This site on a DUF177 domain-containing protein from Saprospirales asks a binder to cover a largely helical surface where charged and nonpolar groups sit side by side. Carboxylates and arginines need polar partners if they lose their water, while the neighbouring leucine and alanines offer only hydrocarbon and backbone. The binder is a nanobody (VHH), numbered sequentially along its chain. Every structure and binding effect described here is computed, not measured.

Target sequence: MKLRCAENSVRLRVSRSDLDRLDLEGRVQDRVGLPDGGSLVFALYLTEEAVDYQVHWRENTLSVGLPAAAGRSWIATDEVGLEERLPLPGGGALHLLVEKDFPCKHQPEVDRADTFTELAEKIQREE

Starting nanobody: DVQLQASGGGSVQAGGSLRLSCVASQNLNDGYVLGWYRQVPGSQRERVALIFKKVIRYAGSVEGRFTISRDNAKNSIYLQMNNLKPEDSAVYYCRAARTRTYWGQGTQVTVSS

The predicted pose of the binder on its target:
Amino acid sequence: MKLRCAENSVRLRVSRSDLDRLDLEGRVQDRVGLPDGGSLVFALYLTEEAVDYQVHWRENTLSVGLPAAAGRSWIATDEVGLEERLPLPGGGALHLLVEKDFPCKHQPEVDRADTFTELAEKIQREE
Amino acid sequence: DVQLQASGGGSVQAGGSLRLSCVASQNLNDGYVLGWYRQVPGSQRERVALIFKKVIRYAGSVEGRFTISRDNAKNSIYLQMNNLKPEDSAVYYCRAARTRTYWGQGTQVTVSS
Repeated sequence: MKLRCAENSVRLRVSRSDLDRLDLEGRVQDRVGLPDGGSLVFALYLTEEAVDYQVHWRENTLSVGLPAAAGRSWIATDEVGLEERLPLPGGGALHLLVEKDFPCKHQPEVDRADTFTELAEKIQREE
Repeated sequence: DVQLQASGGGSVQAGGSLRLSCVASQNLNDGYVLGWYRQVPGSQRERVALIFKKVIRYAGSVEGRFTISRDNAKNSIYLQMNNLKPEDSAVYYCRAARTRTYWGQGTQVTVSS
């Protein structure tokens, strides 16, 4: 599972095996060990208790909660991802993205060189 | 709560067929993800097939041999298993999942060579 943070956003990308663990166990996580002995844990889970997306930071763990019905639907279909904006205390919003990790390949096809804005070029192939 | 009752397991020779059935205690709407999973002792339970609305998916090891279906009038989910192999021997569990996840009790499938 991959974590990307930029411009007040959190993006999680899940592999096939991450998605299968999320489906079976309702939770998947990954860990980044640090040289000082600490670690960053980031997790994706399905919640039955909330109707909204949740993001929590506790005990060096970034946890992203999906409403179970939305998460189950996403797992079961070809939907690439889920996207939400979560209001912050004091204003603004966290941009949350949870996506299936698809290989980013070169696009040797002649139609359009989407080399910068079309790293998800595979979407144009959905004919 | 939804209760799921699985049946149709048994012993069969390689190349044979079985049909698994799973009856739900209530009608399941199209918001439920319905599936069949299997487990061998000492391994993690794995997804074999799912159905959600018009979407049907299979594990690569069973694609072309297994067919998942549903009958809403009978509150039932089926797994037709053709050209069975010894590797398909496992306990098979049906699952219905939406907000909560519900499991059947399992039915044993044994494929002998």

At the start, the nanobody's framework residues Y37, Q44, R45, R47 and W103 cover the target's D20, D23, L24 and E25. V33 in CDR1 and L50, F52 and R57 in CDR2 meet the target stretch from R72 to T77, while CDR3 reaches D23, E48 and R72. Each variant is built on and compared with the best design so far, called the reference. All mutations are in the nanobody.

## Variant 1: R57K

The R57K substitution sharply reduces predicted affinity for the target. In CDR2, R57 donates a hydrogen bond to the backbone of target A76 and rests against T77. With lysine, the complex cannot be modelled reliably, so positive charge alone appears insufficient here. The starting design remains the reference.

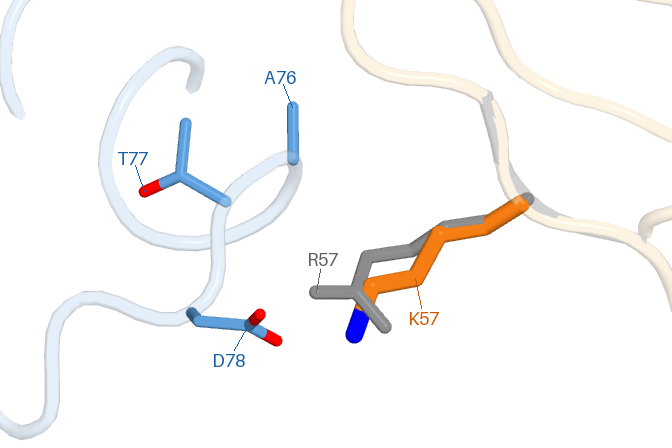
R57K overlaid on the earlier design's pose near target A76, T77 and D78, with the old side chain gray, the new one orange and target residues blue. Each close-up shows one of several predicted models, with close polar atoms joined by dashes; some don't hold up in repeat predictions, and the text doesn't count them.

## Variant 2: R98L/R100K

With R98L/R100K, the modelled association seems to improve. In CDR3, R98 only grazes target A68, A69 and R72, whereas L98 forms a backbone hydrogen bond to R72. K100 still lies against target E48 but lacks the salt bridge R100 made. Removing a positive charge near R72 may help, although the two mutations are not tested separately. Both enter the reference.

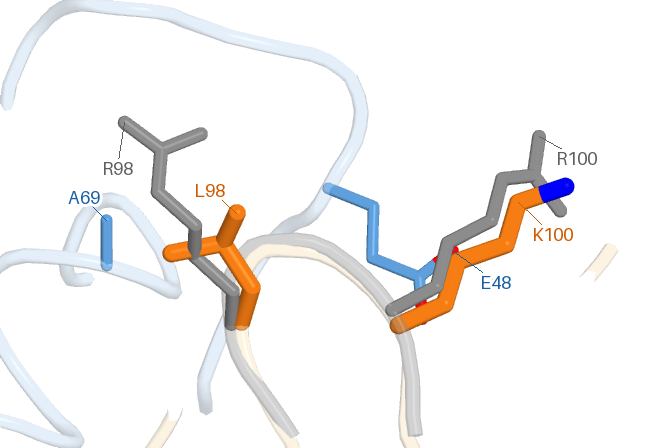
R98L/R100K with target E48 and A69.

## Variant 3: R57Y

Owing to R57Y, the complex is predicted to weaken greatly. In the current reference, R57 forms a salt bridge with target D78 as well as contacting A76 and T77. Tyrosine yields no dependable binding pose, perhaps because its rigid ring cannot reproduce the bond to the A76 backbone. The mutation is dropped.

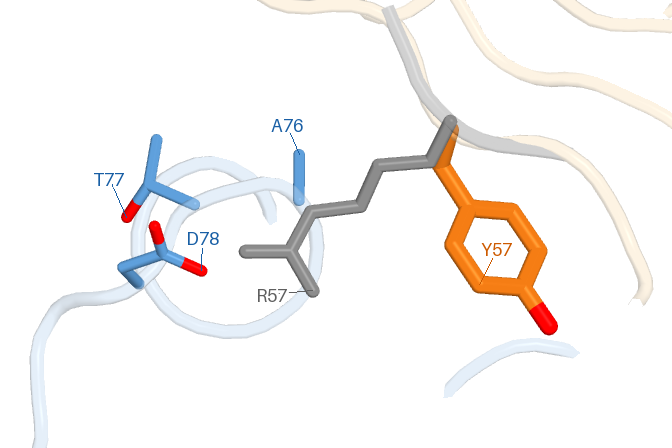
R57Y overlaid on the earlier design's pose, with target A76, T77 and D78.

## Variant 4: V55W/R57Y

The V55W/R57Y variant may well bind about as tightly as the reference, by prediction. Y57 makes no lasting contact with the target. However, where CDR2 residue V55 only brushed target A76 and T77, W55 lies against T77 and hydrogen-bonds to D78. Comparison with R57Y alone suggests that tryptophan compensates by giving the loop another foothold. With no net gain, neither mutation is kept.

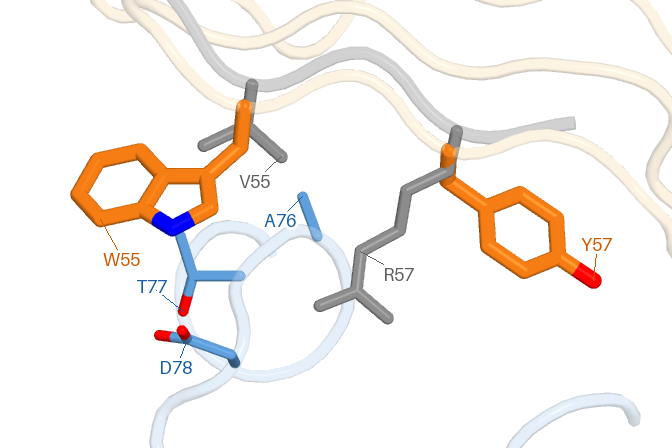
V55W/R57Y with target A76, T77 and D78.

## Variant 5: F52M

Should the binder carry F52M, its affinity is expected to fall. The F52 ring in CDR2 spans target S73, A76 and T77, while methionine holds only S73. Binder V55 settles against T77, but this apparently does not make up for the broad, flat aromatic surface. F52 stays.

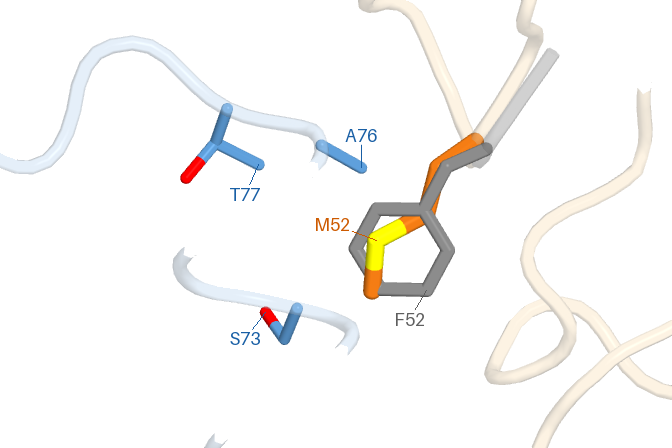
F52M with target S73, A76 and T77.

## Variant 6: L98I/T101I

The CDR3 pair L98I/T101I seems to hurt predicted binding. I98 preserves the backbone hydrogen bond to target R72, while I101 replaces threonine's hydrogen bond to R72 with nonpolar contact. The visible change is at position 101, but this pair alone cannot show which mutation is responsible. Both are discarded.

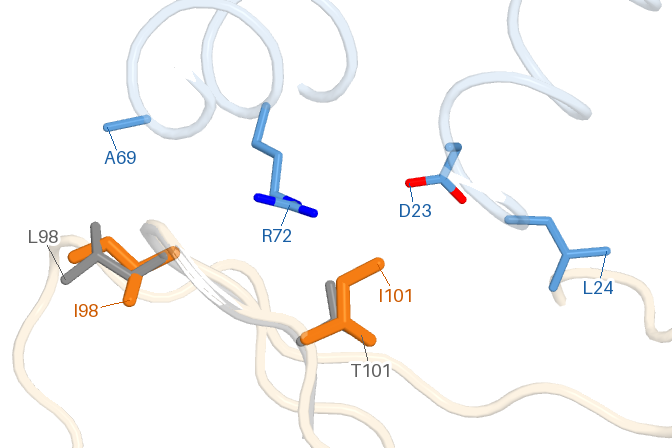
L98I/T101I with target D23, L24, A69 and R72.

## Variant 7: R57N

The R57N substitution enhances computed affinity. Asparagine keeps the hydrogen bond to the backbone of target A76 and gives up arginine's contacts with T77 and D78. Binder V55 now covers T77. Elsewhere, binder R47 loses its salt bridge to D23, F52 leaves A76 and K100 leaves E48.

These losses make the gain hard to explain from contacts alone. Still, the result suggests that the bond to A76 matters more than the charge, and a short amide can supply it with less flexibility to freeze. N57 joins the reference.

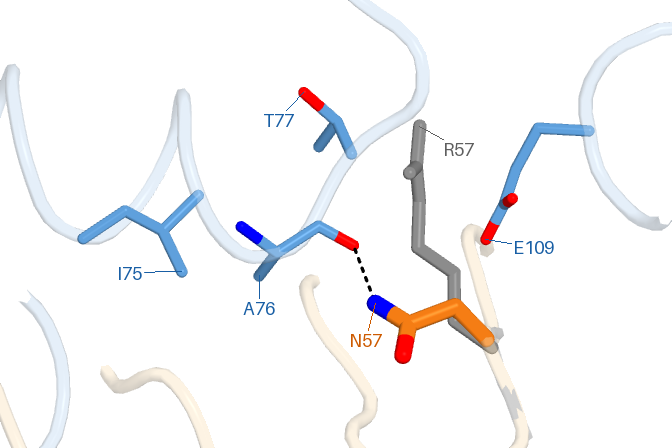
R57N, with the old binder overlaid on the new pose, near target I75, A76, T77 and E109.

## Variant 8: F52A/T99Y

With F52A/T99Y, the predicted association deteriorates. F52 sits against target S73 and T77, whereas alanine hardly reaches A76 and T77. In CDR3, T99 only skims target E48, A68 and R72, and Y99 gains contact with A69. Losing the ring at 52 is a plausible cause, in line with F52M, but it is not isolated here. The reference is unchanged.

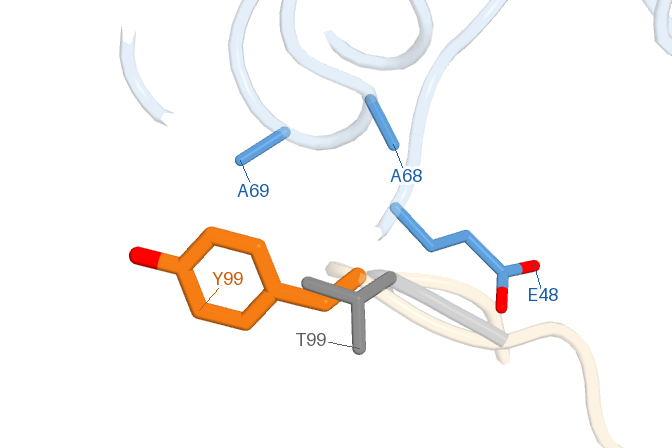
T99Y with target E48, A68 and A69.

## Variant 9: V33Q/T99R

Owing to V33Q/T99R, the modelled complex weakens severely. V33 in CDR1 nestles against target R72 and A76, while T99 is peripheral. The variant has no reliable pose from which to read new contacts. Either a longer polar side chain at 33 or an added positive charge near R72 could be at fault, and neither is kept.

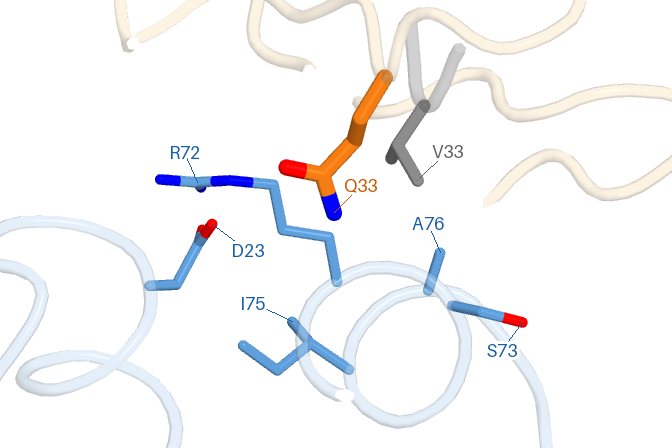
V33Q with target D23, R72, S73, I75 and A76.

## Variant 10: T101V

Taken alone, T101V is predicted to bind more tightly than the reference. Valine is close to threonine in shape but has a methyl in place of the hydroxyl, so the hydrogen bond to target R72 disappears and only a glancing contact remains. The contacts do not explain the gain. They do suggest that this bond is dispensable, making its loss an unlikely explanation for the L98I/T101I result. V101 is carried forward.

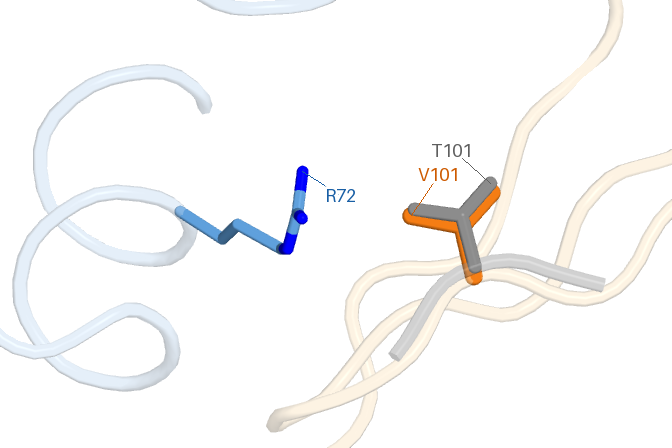
T101V with target R72.

## Variant 11: L98I

Should the binder carry L98I, its computed affinity holds steady. The hydrogen bond to target R72 survives, as expected for a bond made by the main chain. Binder R47 gains contact with target R16, and T99 with E48, without a net benefit. This points to T101I as the liability in the earlier pair, although the reference has since changed. L98 is retained.

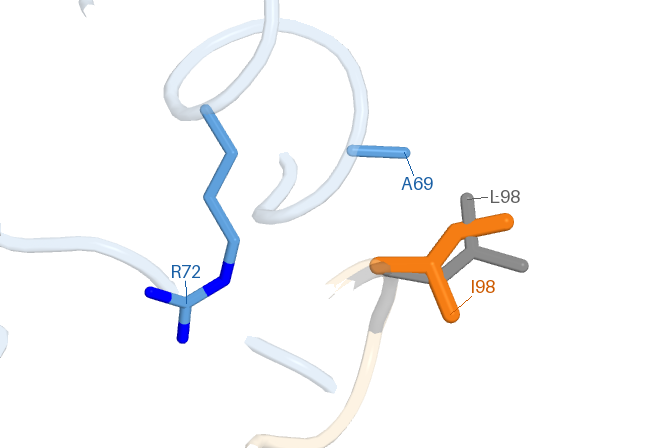
L98I with target A69 and R72.

## Variant 12: L98V

L98V seems not to matter for predicted binding. The smaller valine also maintains the backbone hydrogen bond to target R72. Leucine, isoleucine and valine thus look interchangeable, probably because the main chain does the work at this position. The reference keeps L98.

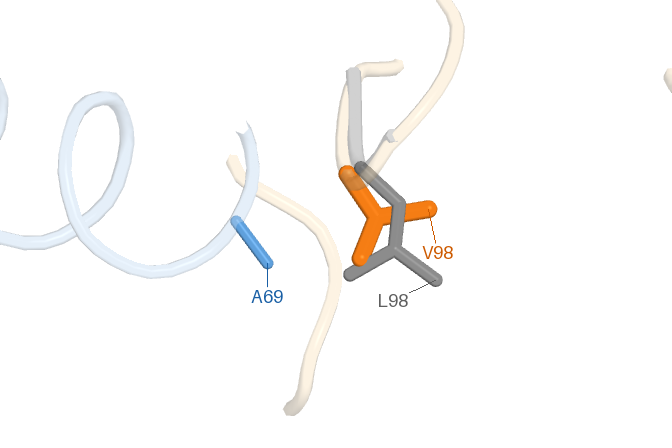
L98V with target A69.

## Variant 13: V33R

The V33R substitution greatly reduces predicted affinity, and no trustworthy pose emerges. Valine fits against target R72 and A76. Arginine would bring a much longer side chain into that space and a positive charge beside R72, so crowding and repulsion are both plausible. V33 stays.

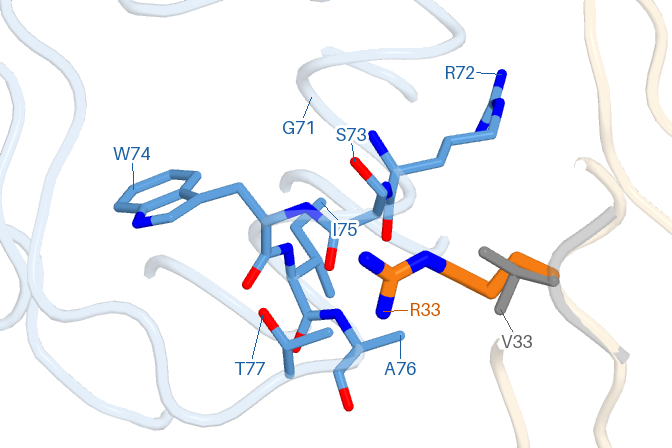
V33R overlaid on the earlier design's pose, with target G71 through T77.

## Variant 14: L50D

With L50D, the modelled association deteriorates markedly. L50 in CDR2 rests on the small nonpolar side chain of target A76, while aspartate makes no persistent contact. A carboxylate is costly to strip of water, and alanine offers it no charged partner, which probably accounts for the loss. The mutation is dropped.

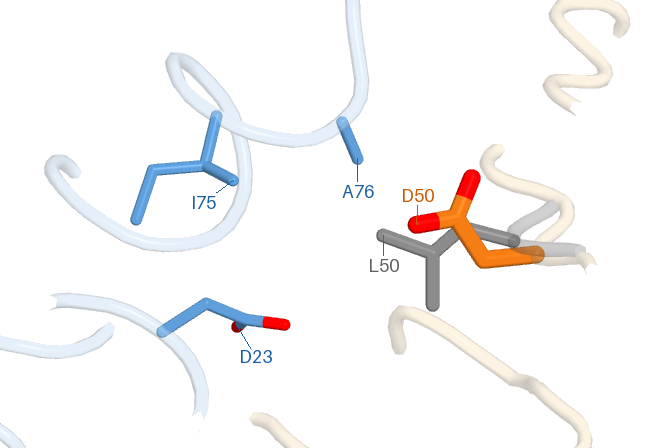
L50D with target D23, I75 and A76.

## Variant 15: V33Q

Owing to V33Q, the complex is predicted to weaken drastically. Valine's fit against target R72 and A76 again gives way to an unresolved pose, showing that T99R is not needed for this effect. Since neutral glutamine fares as poorly as arginine, length or polarity is a likelier shared cause than charge. V33 is retained.

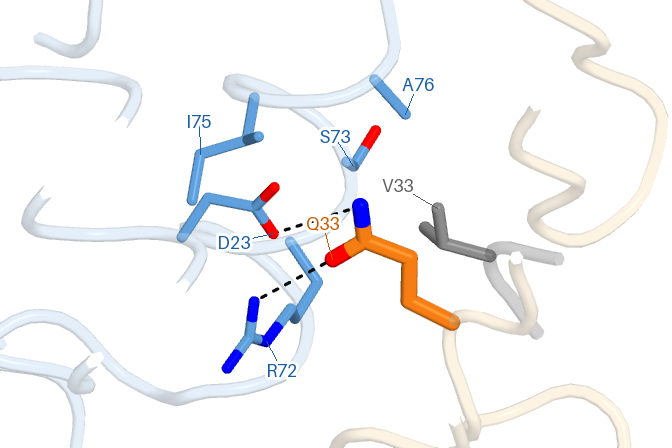
V33Q with target D23, R72, S73, I75 and A76.

## Variant 16: F52L/N57L

The F52L/N57L variant is expected to bind far less tightly than the reference. L52 keeps target S73 but loses T77. L57 has no side-chain donor for the A76 backbone and only brushes I75 and A76. Binder R47 regains its salt bridge to D23 and moves away from R16, apparently too little to compensate. Both CDR2 mutations remove contacts, so the loss cannot be assigned to either one. Neither is kept.

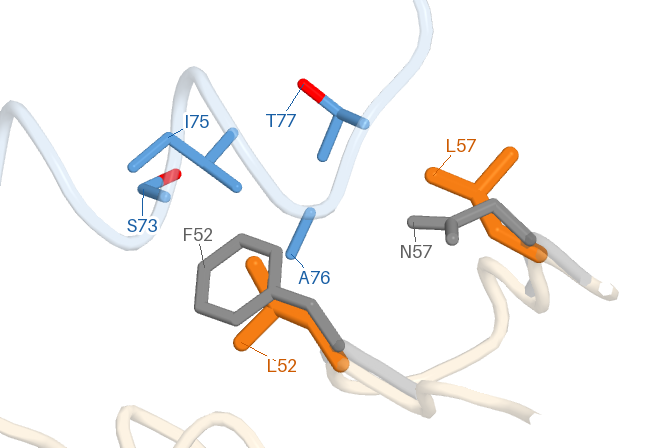
F52L/N57L with target S73, I75, A76 and T77.

## The resulting design

The best design is variant 10, which carries R57N/R98L/R100K/T101V. Its predicted binding is far better than that of the starting nanobody, and its interface is modelled with moderate confidence.

Final nanobody: DVQLQASGGGSVQAGGSLRLSCVASQNLNDGYVLGWYRQVPGSQRERVALIFKKVINYAGSVEGRFTISRDNAKNSIYLQMNNLKPEDSAVYYCRAALTKVYWGQGTQVTVSS

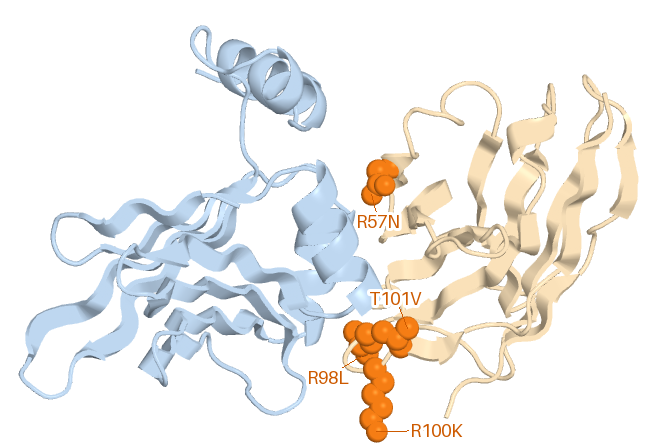
The final complex, with the target pale blue, the binder pale orange and side chains that differ from the start as orange spheres.

## What the target wants

The predictions favor close, mostly uncharged coverage of the target from R72 to T77. That means compact, nonpolar V33 against R72 and A76, hydrophobic L50 on A76, and aromatic F52 across S73 and T77. Position 57 does best with asparagine donating a hydrogen bond to the A76 backbone, while V55 covers T77. Tryptophan at 55 can offset tyrosine at 57, but is untested with N57.

In CDR3, the models accept leucine, isoleucine or valine at 98, with its backbone bonded to target R72, and prefer valine to threonine at 101. At the acidic patch, binder Y37 and R95 engage D23, R47 pairs with D20, and Q44 bonds to E25, while Q44, R45 and W103 surround L24. These binder positions are never mutated, so their importance is inferred from structure alone.

The predictions argue against long polar side chains at 33, aspartate at 50, replacing the ring at 52, and lysine or tyrosine alone at 57. They also caution against choosing residues just to add salt bridges or hydrogen bonds, since each accepted variant gives one up.